# Tuning a minibinder against a bacterial deaminase-reductase domain

The target is a bacterial bifunctional deaminase-reductase C-terminal domain-containing protein from Actinomycetes.

Target sequence: MWAGIGSMVIGRHLFDMTDGWEGSPPAGEHVVVVSHRPKPEGWHPEASYLFVDDVAKAVAKAGELAGERIVAVAAGDVGGQAFALGLVDEVAMDVVPVVFGSGKRYFGSVDAQHLLEDPHTVIRGDRVLHLRFRVRRQPSGFPPLTEE

Starting binder: RVVLMPVPALRRDGYRYYFNYVEVRVDPDDPNRLAGAARAVPEADPAAPSRYVIVVYQRNPDTGRLRIVRVFDLDQVDQLR

The two are predicted to dock like this:
Amino acid sequence: MWAGIGSMVIGRHLFDMTDGWEGSPPAGEHVVVVSHRPKPEGWHPEASYLFVDDVAKAVAKAGELAGERIVAVAAGDVGGQAFALGLVDEVAMDVVPVVFGSGKRYFGSVDAQHLLEDPHTVIRGDRVLHLRFRVRRQPSGFPPLTEE
Amino acid sequence: RVVLMPVPALRRDGYRYYFNYVEVRVDPDDPNRLAGAARAVPEADPAAPSRYVIVVYQRNPDTGRLRIVRVFDLDQVDQLR
């Protein structure tokens, strides 16, 4: 799953939670952080971390940095915004057999209904189901209905 | 290609924990004590089969930093409070 990632897009909350992995991204070589606040002064000056204040700019910059490799966008608020803007090509999920009864929304604040393609990847691991869905490119992908 | 996915990770005691993006409040008196599922990978052998676990972490309210305070098997989910 993590092989082939060139860059990551994350929100400020995840950056703060992890201290940006102390300047060493867990996948890829570059991180773009969506934040209206700047990078902390003196924070790991050799780390390839960029701070931008707009999700679309962040995805674009991450794409430039990744080249032919994958841009991973963190699920949650930033990922949901990227999804709503039509910037996401694929959704990846890992499902484990636990119901917590509460939590955070995987697509953040997206409150409209969306239809994904059927999953192209369904892998049963040890106590996990790995799912991968392509995102539909254009809303007009449905053929017109004909007579019944 | 742009892929929306869960993104990692915290380290503790020779393991990396890759979050399954669940931040469940587990203490009604402490909004900074959270739980979720995570994939545990030994740092010494990243190719080893992963193990999914429940992680309890504490959020520092001033910095937002998370710290893992408990790890237990998925079968022990009823130990969340």

Every structure here, and every gain, loss or tie in binding, is a computational estimate rather than a measurement.

## L4M and A37V

Does the L4M, A37V variant bind more tightly than the starting design? No, predicted binding is essentially unchanged. In the binder's first strand, Met4 fills much the same hydrophobic pocket as leucine, against the target's Ala75, Gly79, Tyr106 and Phe107. Val37, in the fourth strand, keeps alanine's contact with target Phe100 and adds Val96. The starting design remains the incumbent.

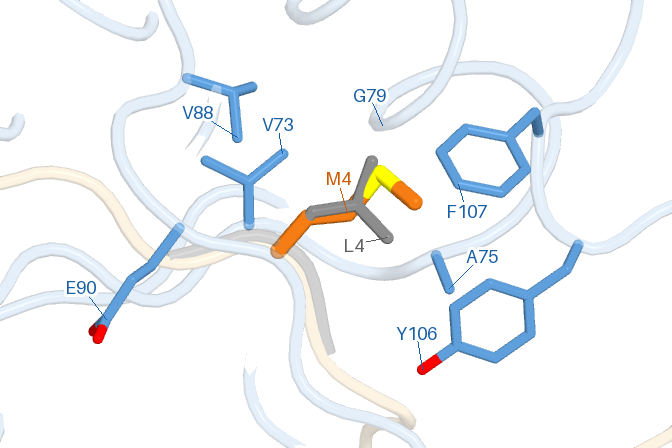
L4M near target Ala75, Tyr106 and Phe107, with the old side chain gray, the new one orange and target residues blue. Here and below, any dashes link polar atoms that lie close in one sampled model; the text goes by what most predictions agree on, which may be fewer bonds.

## R1Y and L10S

Would R1Y with L10S bind less well than the incumbent? Yes, less well, the prediction says. At the binder's N-terminus, tyrosine turns Arg1's salt bridge with target Glu90 into a hydrogen bond and leaves Ile70. In the second strand, serine gives up Leu10's faint contact with target Met17 and Thr18. Either loss could matter, and neither substitution is kept.

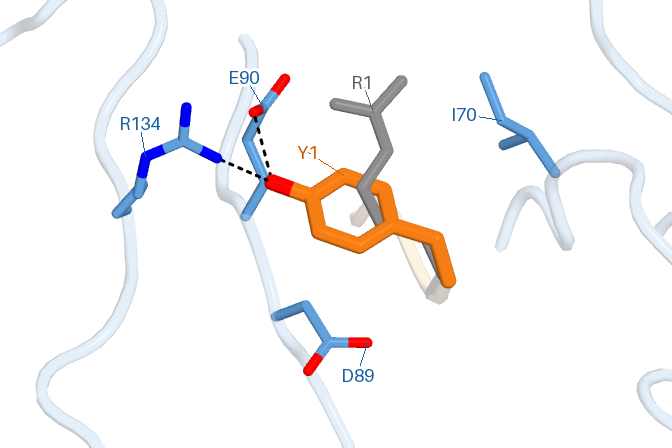
R1Y beside target Ile70, Asp89 and Glu90.

## R1I and L4Y

Would the binder hold on more firmly with R1I and L4Y? No, its predicted grip is weaker. Ile1 cannot form a salt bridge with target Glu90, and it also loses Ile70. Tyr4 keeps leucine's contacts and adds hydrogen bonds to the backbone of target Gly76 and Tyr106. The lost charge or the cost of burying a bulky ring may outweigh those bonds.

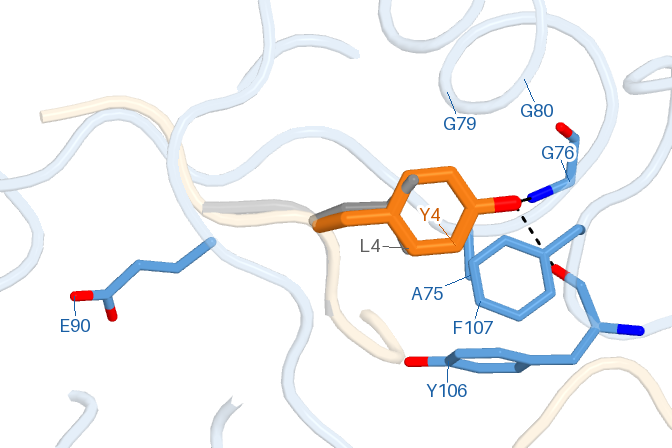
L4Y among target Gly76, Gly79, Tyr106 and Phe107.

## Y52N and D75F

Can we make Y52N and D75F without losing binding? No, binding is expected to drop. Tyr52, in the binder's fifth strand, rests on target Val96 and Val128, while asparagine offers only a hydrogen bond to the backbone of Asp126. In a binder loop, Phe75 removes a salt bridge to target Arg127, and binder Asp73 loses its own. Nonpolar cover and charge pairing go together, so both are suspects.

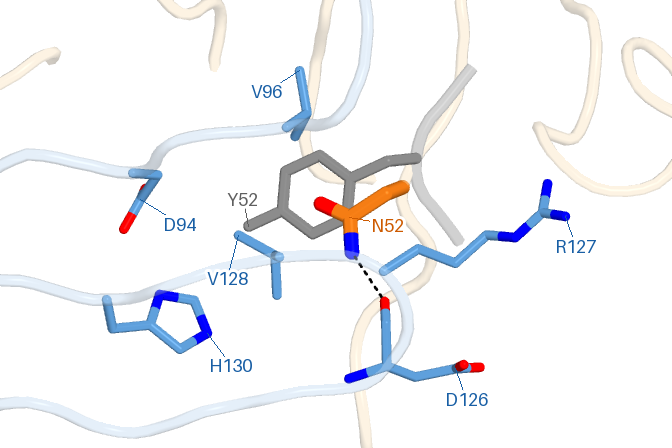
Y52N near target Val96, Asp126 and Val128.

## M5R and Y21W

Do M5R and Y21W increase binding, decrease it or leave it unchanged? Predicted binding increases. Arg5 keeps methionine's backbone pairing with target Val73 and Ala75 and its contacts with Trp2 and Ala72. It loses Ile5 and sits near the like-charged Arg132, but gains a hydrogen bond to the backbone of Met1.

In the binder's third strand, Trp21 lies against target Lys104 and Tyr106, where tyrosine met Gly76 and Lys104. The broader ring plausibly suits this aromatic neighbor, though the credit cannot be divided. This variant becomes the incumbent.

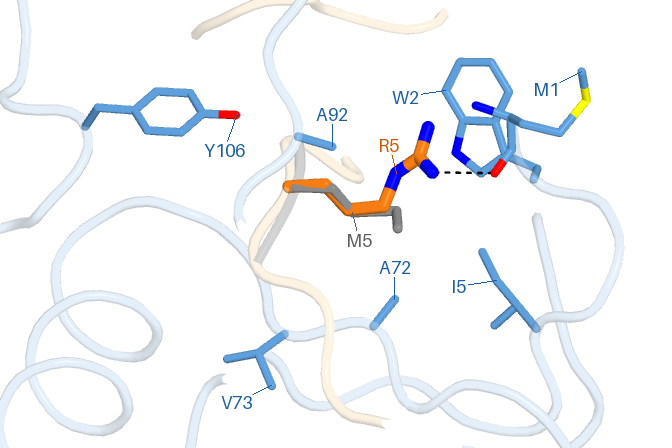
M5R with target Met1, Trp2, Ala72 and Val73.

## V7L and P8L

Which way does binding move with V7L and P8L? Upward, according to the prediction. Both sit in the loop after the binder's first strand. Val7 touches target Met8 and Ala74, and the longer leucine also reaches Trp2, Ala72 and Val73, probably filling that hydrophobic patch better. Leu8 meets target Leu14, as proline did. Binder Arg5 also gains a salt bridge with target Asp94, so the benefit may be partly indirect. Both substitutions join the incumbent.

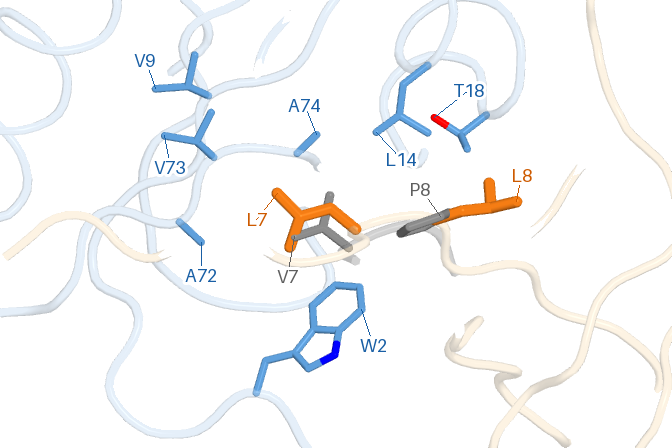
V7L and P8L near target Trp2, Leu14, Ala72 and Ala74.

## L7F and R59K

Does L7F with R59K bind more tightly than the incumbent? No, modelled binding is weaker. Phe7 keeps leucine's partners and adds target Ile5, but binder Leu8 loses target Leu14, suggesting that the ring displaces the loop. In the fifth strand, Lys59 only grazes target His13, and arginine had no lasting contact. The incumbent stays.

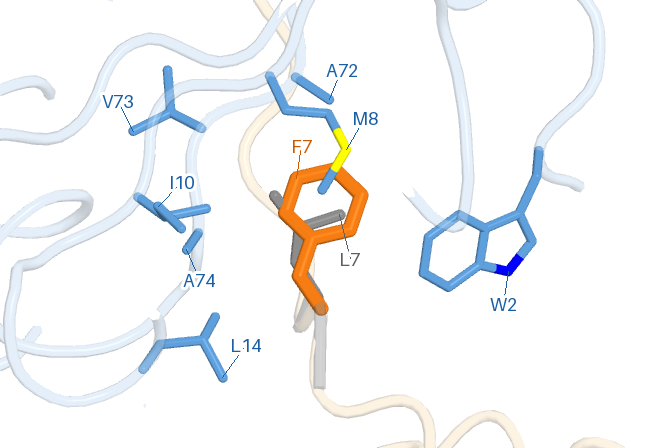
L7F amid target Trp2, Met8, Leu14 and Ala74.

## L4M and A37V

Would L4M and A37V weaken binding on this newer background? No, the variant is predicted to bind about as well. Met4 trades target Val88 for Val91, and Val37 extends from target Phe100 to Val96 and Val98. The extra nonpolar contact brings no clear gain, so the pair is left out.

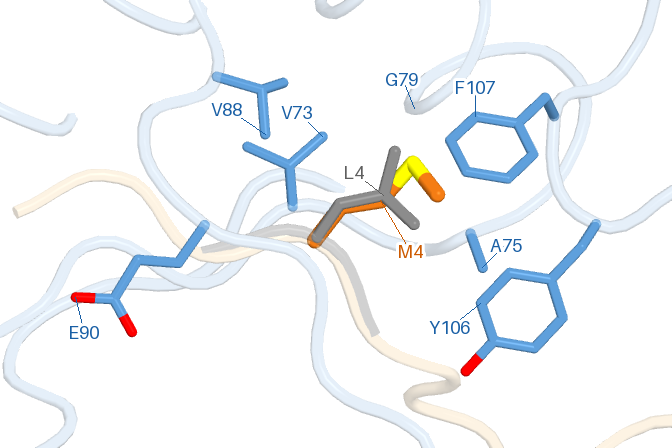
L4M between target Val88, Tyr106 and Phe107.

## G36A and R39E

Would G36A and R39E give a firmer hold? No, the computed hold is about the same. These fourth-strand positions only brush the target before and after, 36 at Phe100 and 39 at Met1. That probably explains why even a charge reversal passes, although binder Asp73 loses its salt bridge to target Arg127.

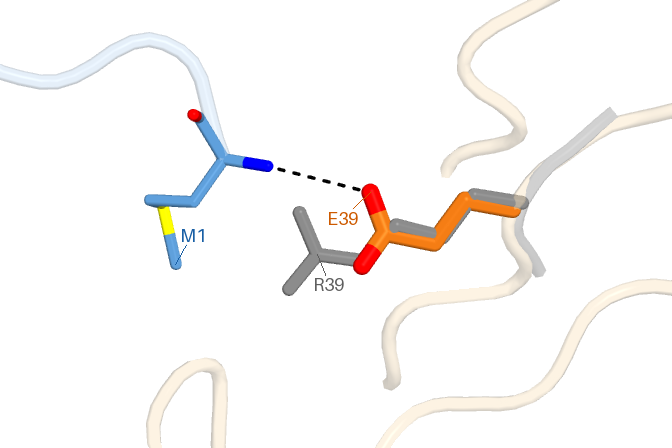
R39E near target Met1.

## R1Y and N20E

Can we introduce R1Y and N20E without sacrificing binding? Yes, predicted binding holds steady. Tyr1 again replaces the salt bridge to target Glu90 with a hydrogen bond. In the third strand, Glu20 loses asparagine's hydrogen bond to the backbone of target Asp94 and puts a negative charge beside that acid.

A new salt bridge from binder Arg65 to target Glu22 may compensate. Arg1 thus looks replaceable here, which casts some suspicion on L10S in the earlier step. The incumbent is unchanged.

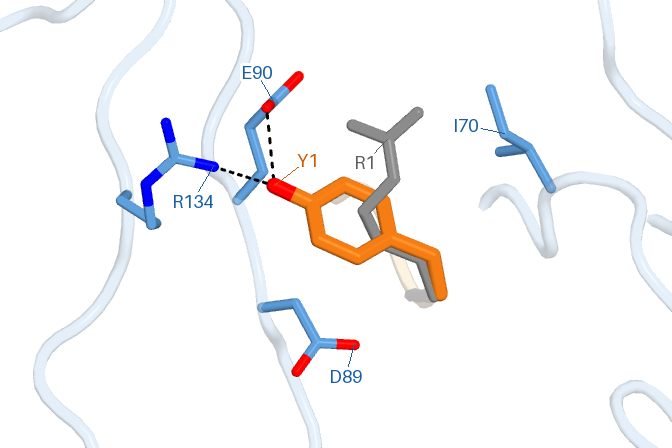
R1Y alongside target Asp89, Glu90 and Arg134.

## E23Q and R39E

Do E23Q and R39E raise binding, lower it or leave it alone? The prediction leaves it about the same. Third-strand Gln23 still lies against target Lys104, with a hydrogen bond replacing glutamate's salt bridge, so a neutral polar partner seems sufficient. Glu39 loses arginine's marginal contact with target Met1. Neither is carried forward.

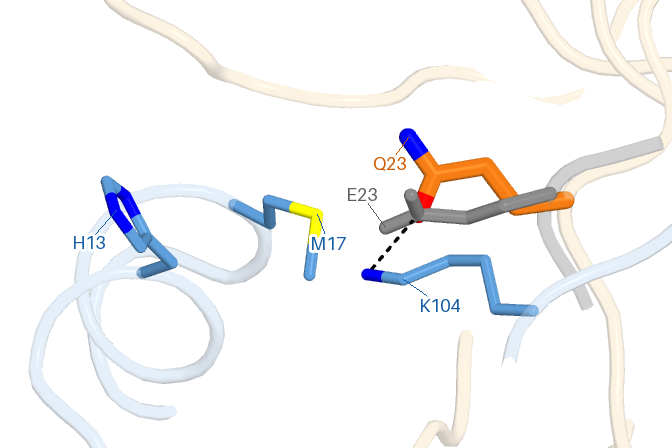
E23Q next to target Lys104.

## R59M and L74I

In which direction do R59M and L74I shift binding? The computed result shows no clear shift. Met59 comes just within reach of target His13. In the binder's C-terminal loop, Ile74 covers target Pro97, Val98 and Arg127 as leucine does, fitting for a side chain of the same size and character. The incumbent stands.

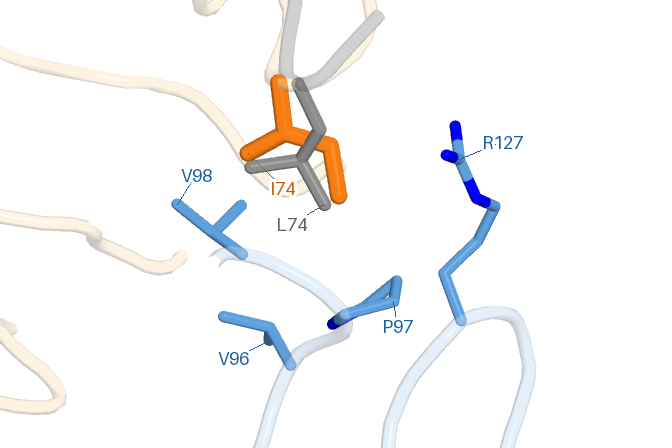
L74I against target Pro97, Val98 and Arg127.

## L4H and P6A

Does L4H with P6A bind more tightly? No, predicted binding is much the same. His4 keeps leucine's pocket contacts and adds hydrogen bonds to the backbone of target Gly79 and Tyr106, which may pay for burying a polar ring. Ala6 exchanges proline's packing against target Ala75 and Tyr106 for a backbone hydrogen bond to Tyr106. The pair is not adopted.

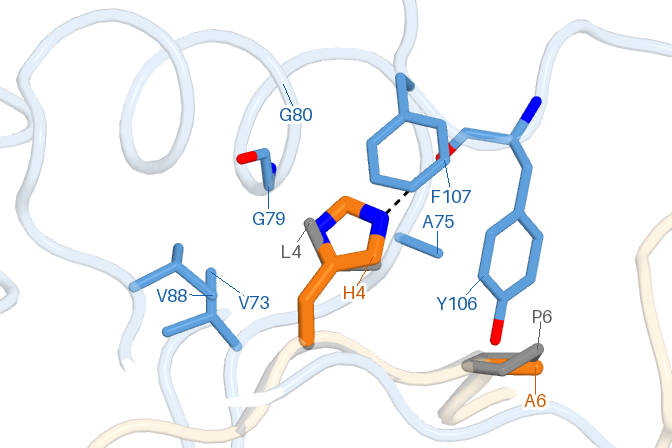
L4H and P6A near target Ala75, Gly79 and Tyr106.

## V3F and L7F

Would V3F with L7F bind less well? Yes, far less well in the prediction. First-strand Phe3 keeps valine's contacts with target Ile70 and Glu90 and adds Arg132, while Phe7 again adds Ile5. The contacts alone do not explain so large a fall, though crowding or the loss of strand-favoring valine might. Both variants containing Phe7 fare worse, but it is never tested alone.

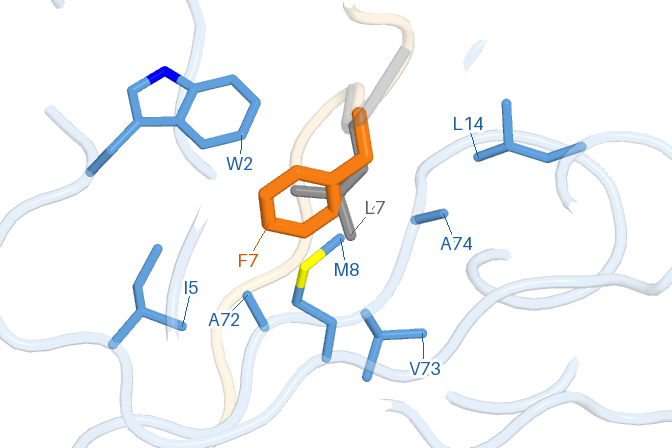
L7F with target Trp2, Ile5, Met8 and Ala72.

## L66M and L74H

Would the binder grip more firmly with L66M and L74H? No, less firmly, as modelled. Sixth-strand Met66 preserves leucine's packing and backbone pairing with target Met17, and His74 keeps target Pro97, Val98 and Arg127. With the same partners retained, the cause is unclear. Polar histidine may suit that largely nonpolar patch less than leucine or isoleucine.

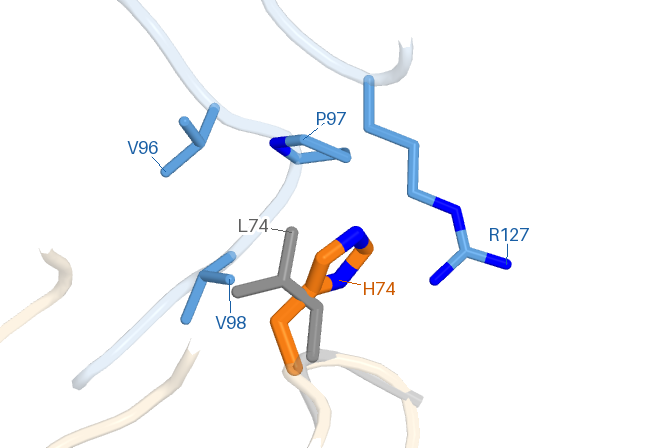
L74H beside target Pro97, Val98 and Arg127.

## R16M and Y52L

Can we make R16M and Y52L without giving up binding? Yes, binding is expected to stay level. Third-strand Met16 rests on target Pro26, as arginine does. Leu52 keeps target Val96 and trades Val128 for Pro97 and Arg127. Binder Asp73 loses its salt bridge, as it did with Asn52, so the earlier drop more likely reflects lost hydrophobic cover or D75F. The incumbent stays.

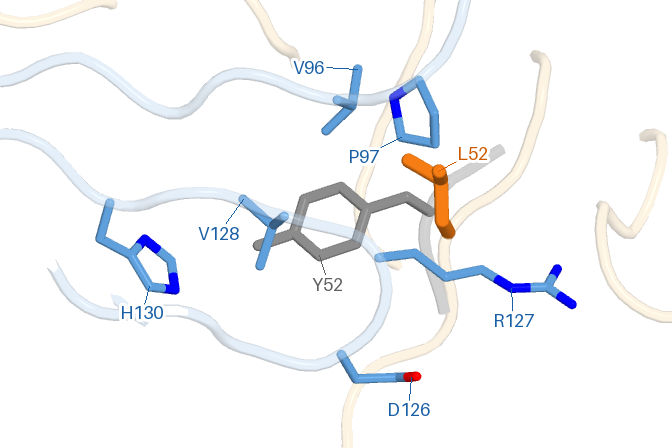
Y52L near target Val96, Pro97, Arg127 and Val128.

## The best design

The overall best carries M5R, V7L, P8L and Y21W. It is predicted to bind far better than the starting design, with a confidently modelled interface.

Final binder: RVVLRPLLALRRDGYRYYFNWVEVRVDPDDPNRLAGAARAVPEADPAAPSRYVIVVYQRNPDTGRLRIVRVFDLDQVDQLR

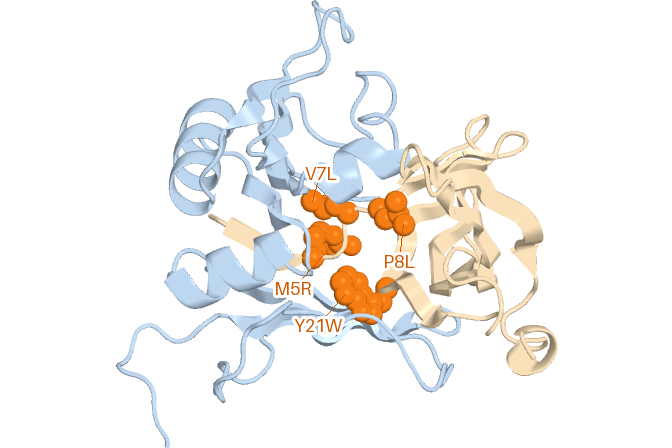
The final complex, with the target pale blue, the binder pale orange and the changed side chains as orange spheres.

## What this target wants

The predictions favor a binder whose first five residues pair through their backbone with the target's Val71 to Ala75 on one side and Asp89 to Ala92 on the other. Along that strand they favor valine at binder position 3, leucine or methionine at 4 (histidine passes alongside P6A), and arginine at 5, within reach of target Asp94. Leucines at binder positions 7 and 8 and tryptophan at 21 complete the favored set, though each improvement comes from a pair of substitutions.

Farther out, the predictions favor hydrophobic side chains at binder positions 52 and 74, over the target's Val96 to Val98, and a polar partner for target Lys104 at position 23. The best design also keeps Asp75 by target Arg127, and Arg65 and Leu66 along target Asp16 to Asp19. Binder positions 36, 39 and 59 contribute little contact.

The main thing to avoid is phenylalanine at binder position 7, especially together with phenylalanine at 3. Tyr4, Ser10, Asn52, Phe75 and His74 also appear only in variants predicted to bind less well, although none is isolated as the cause.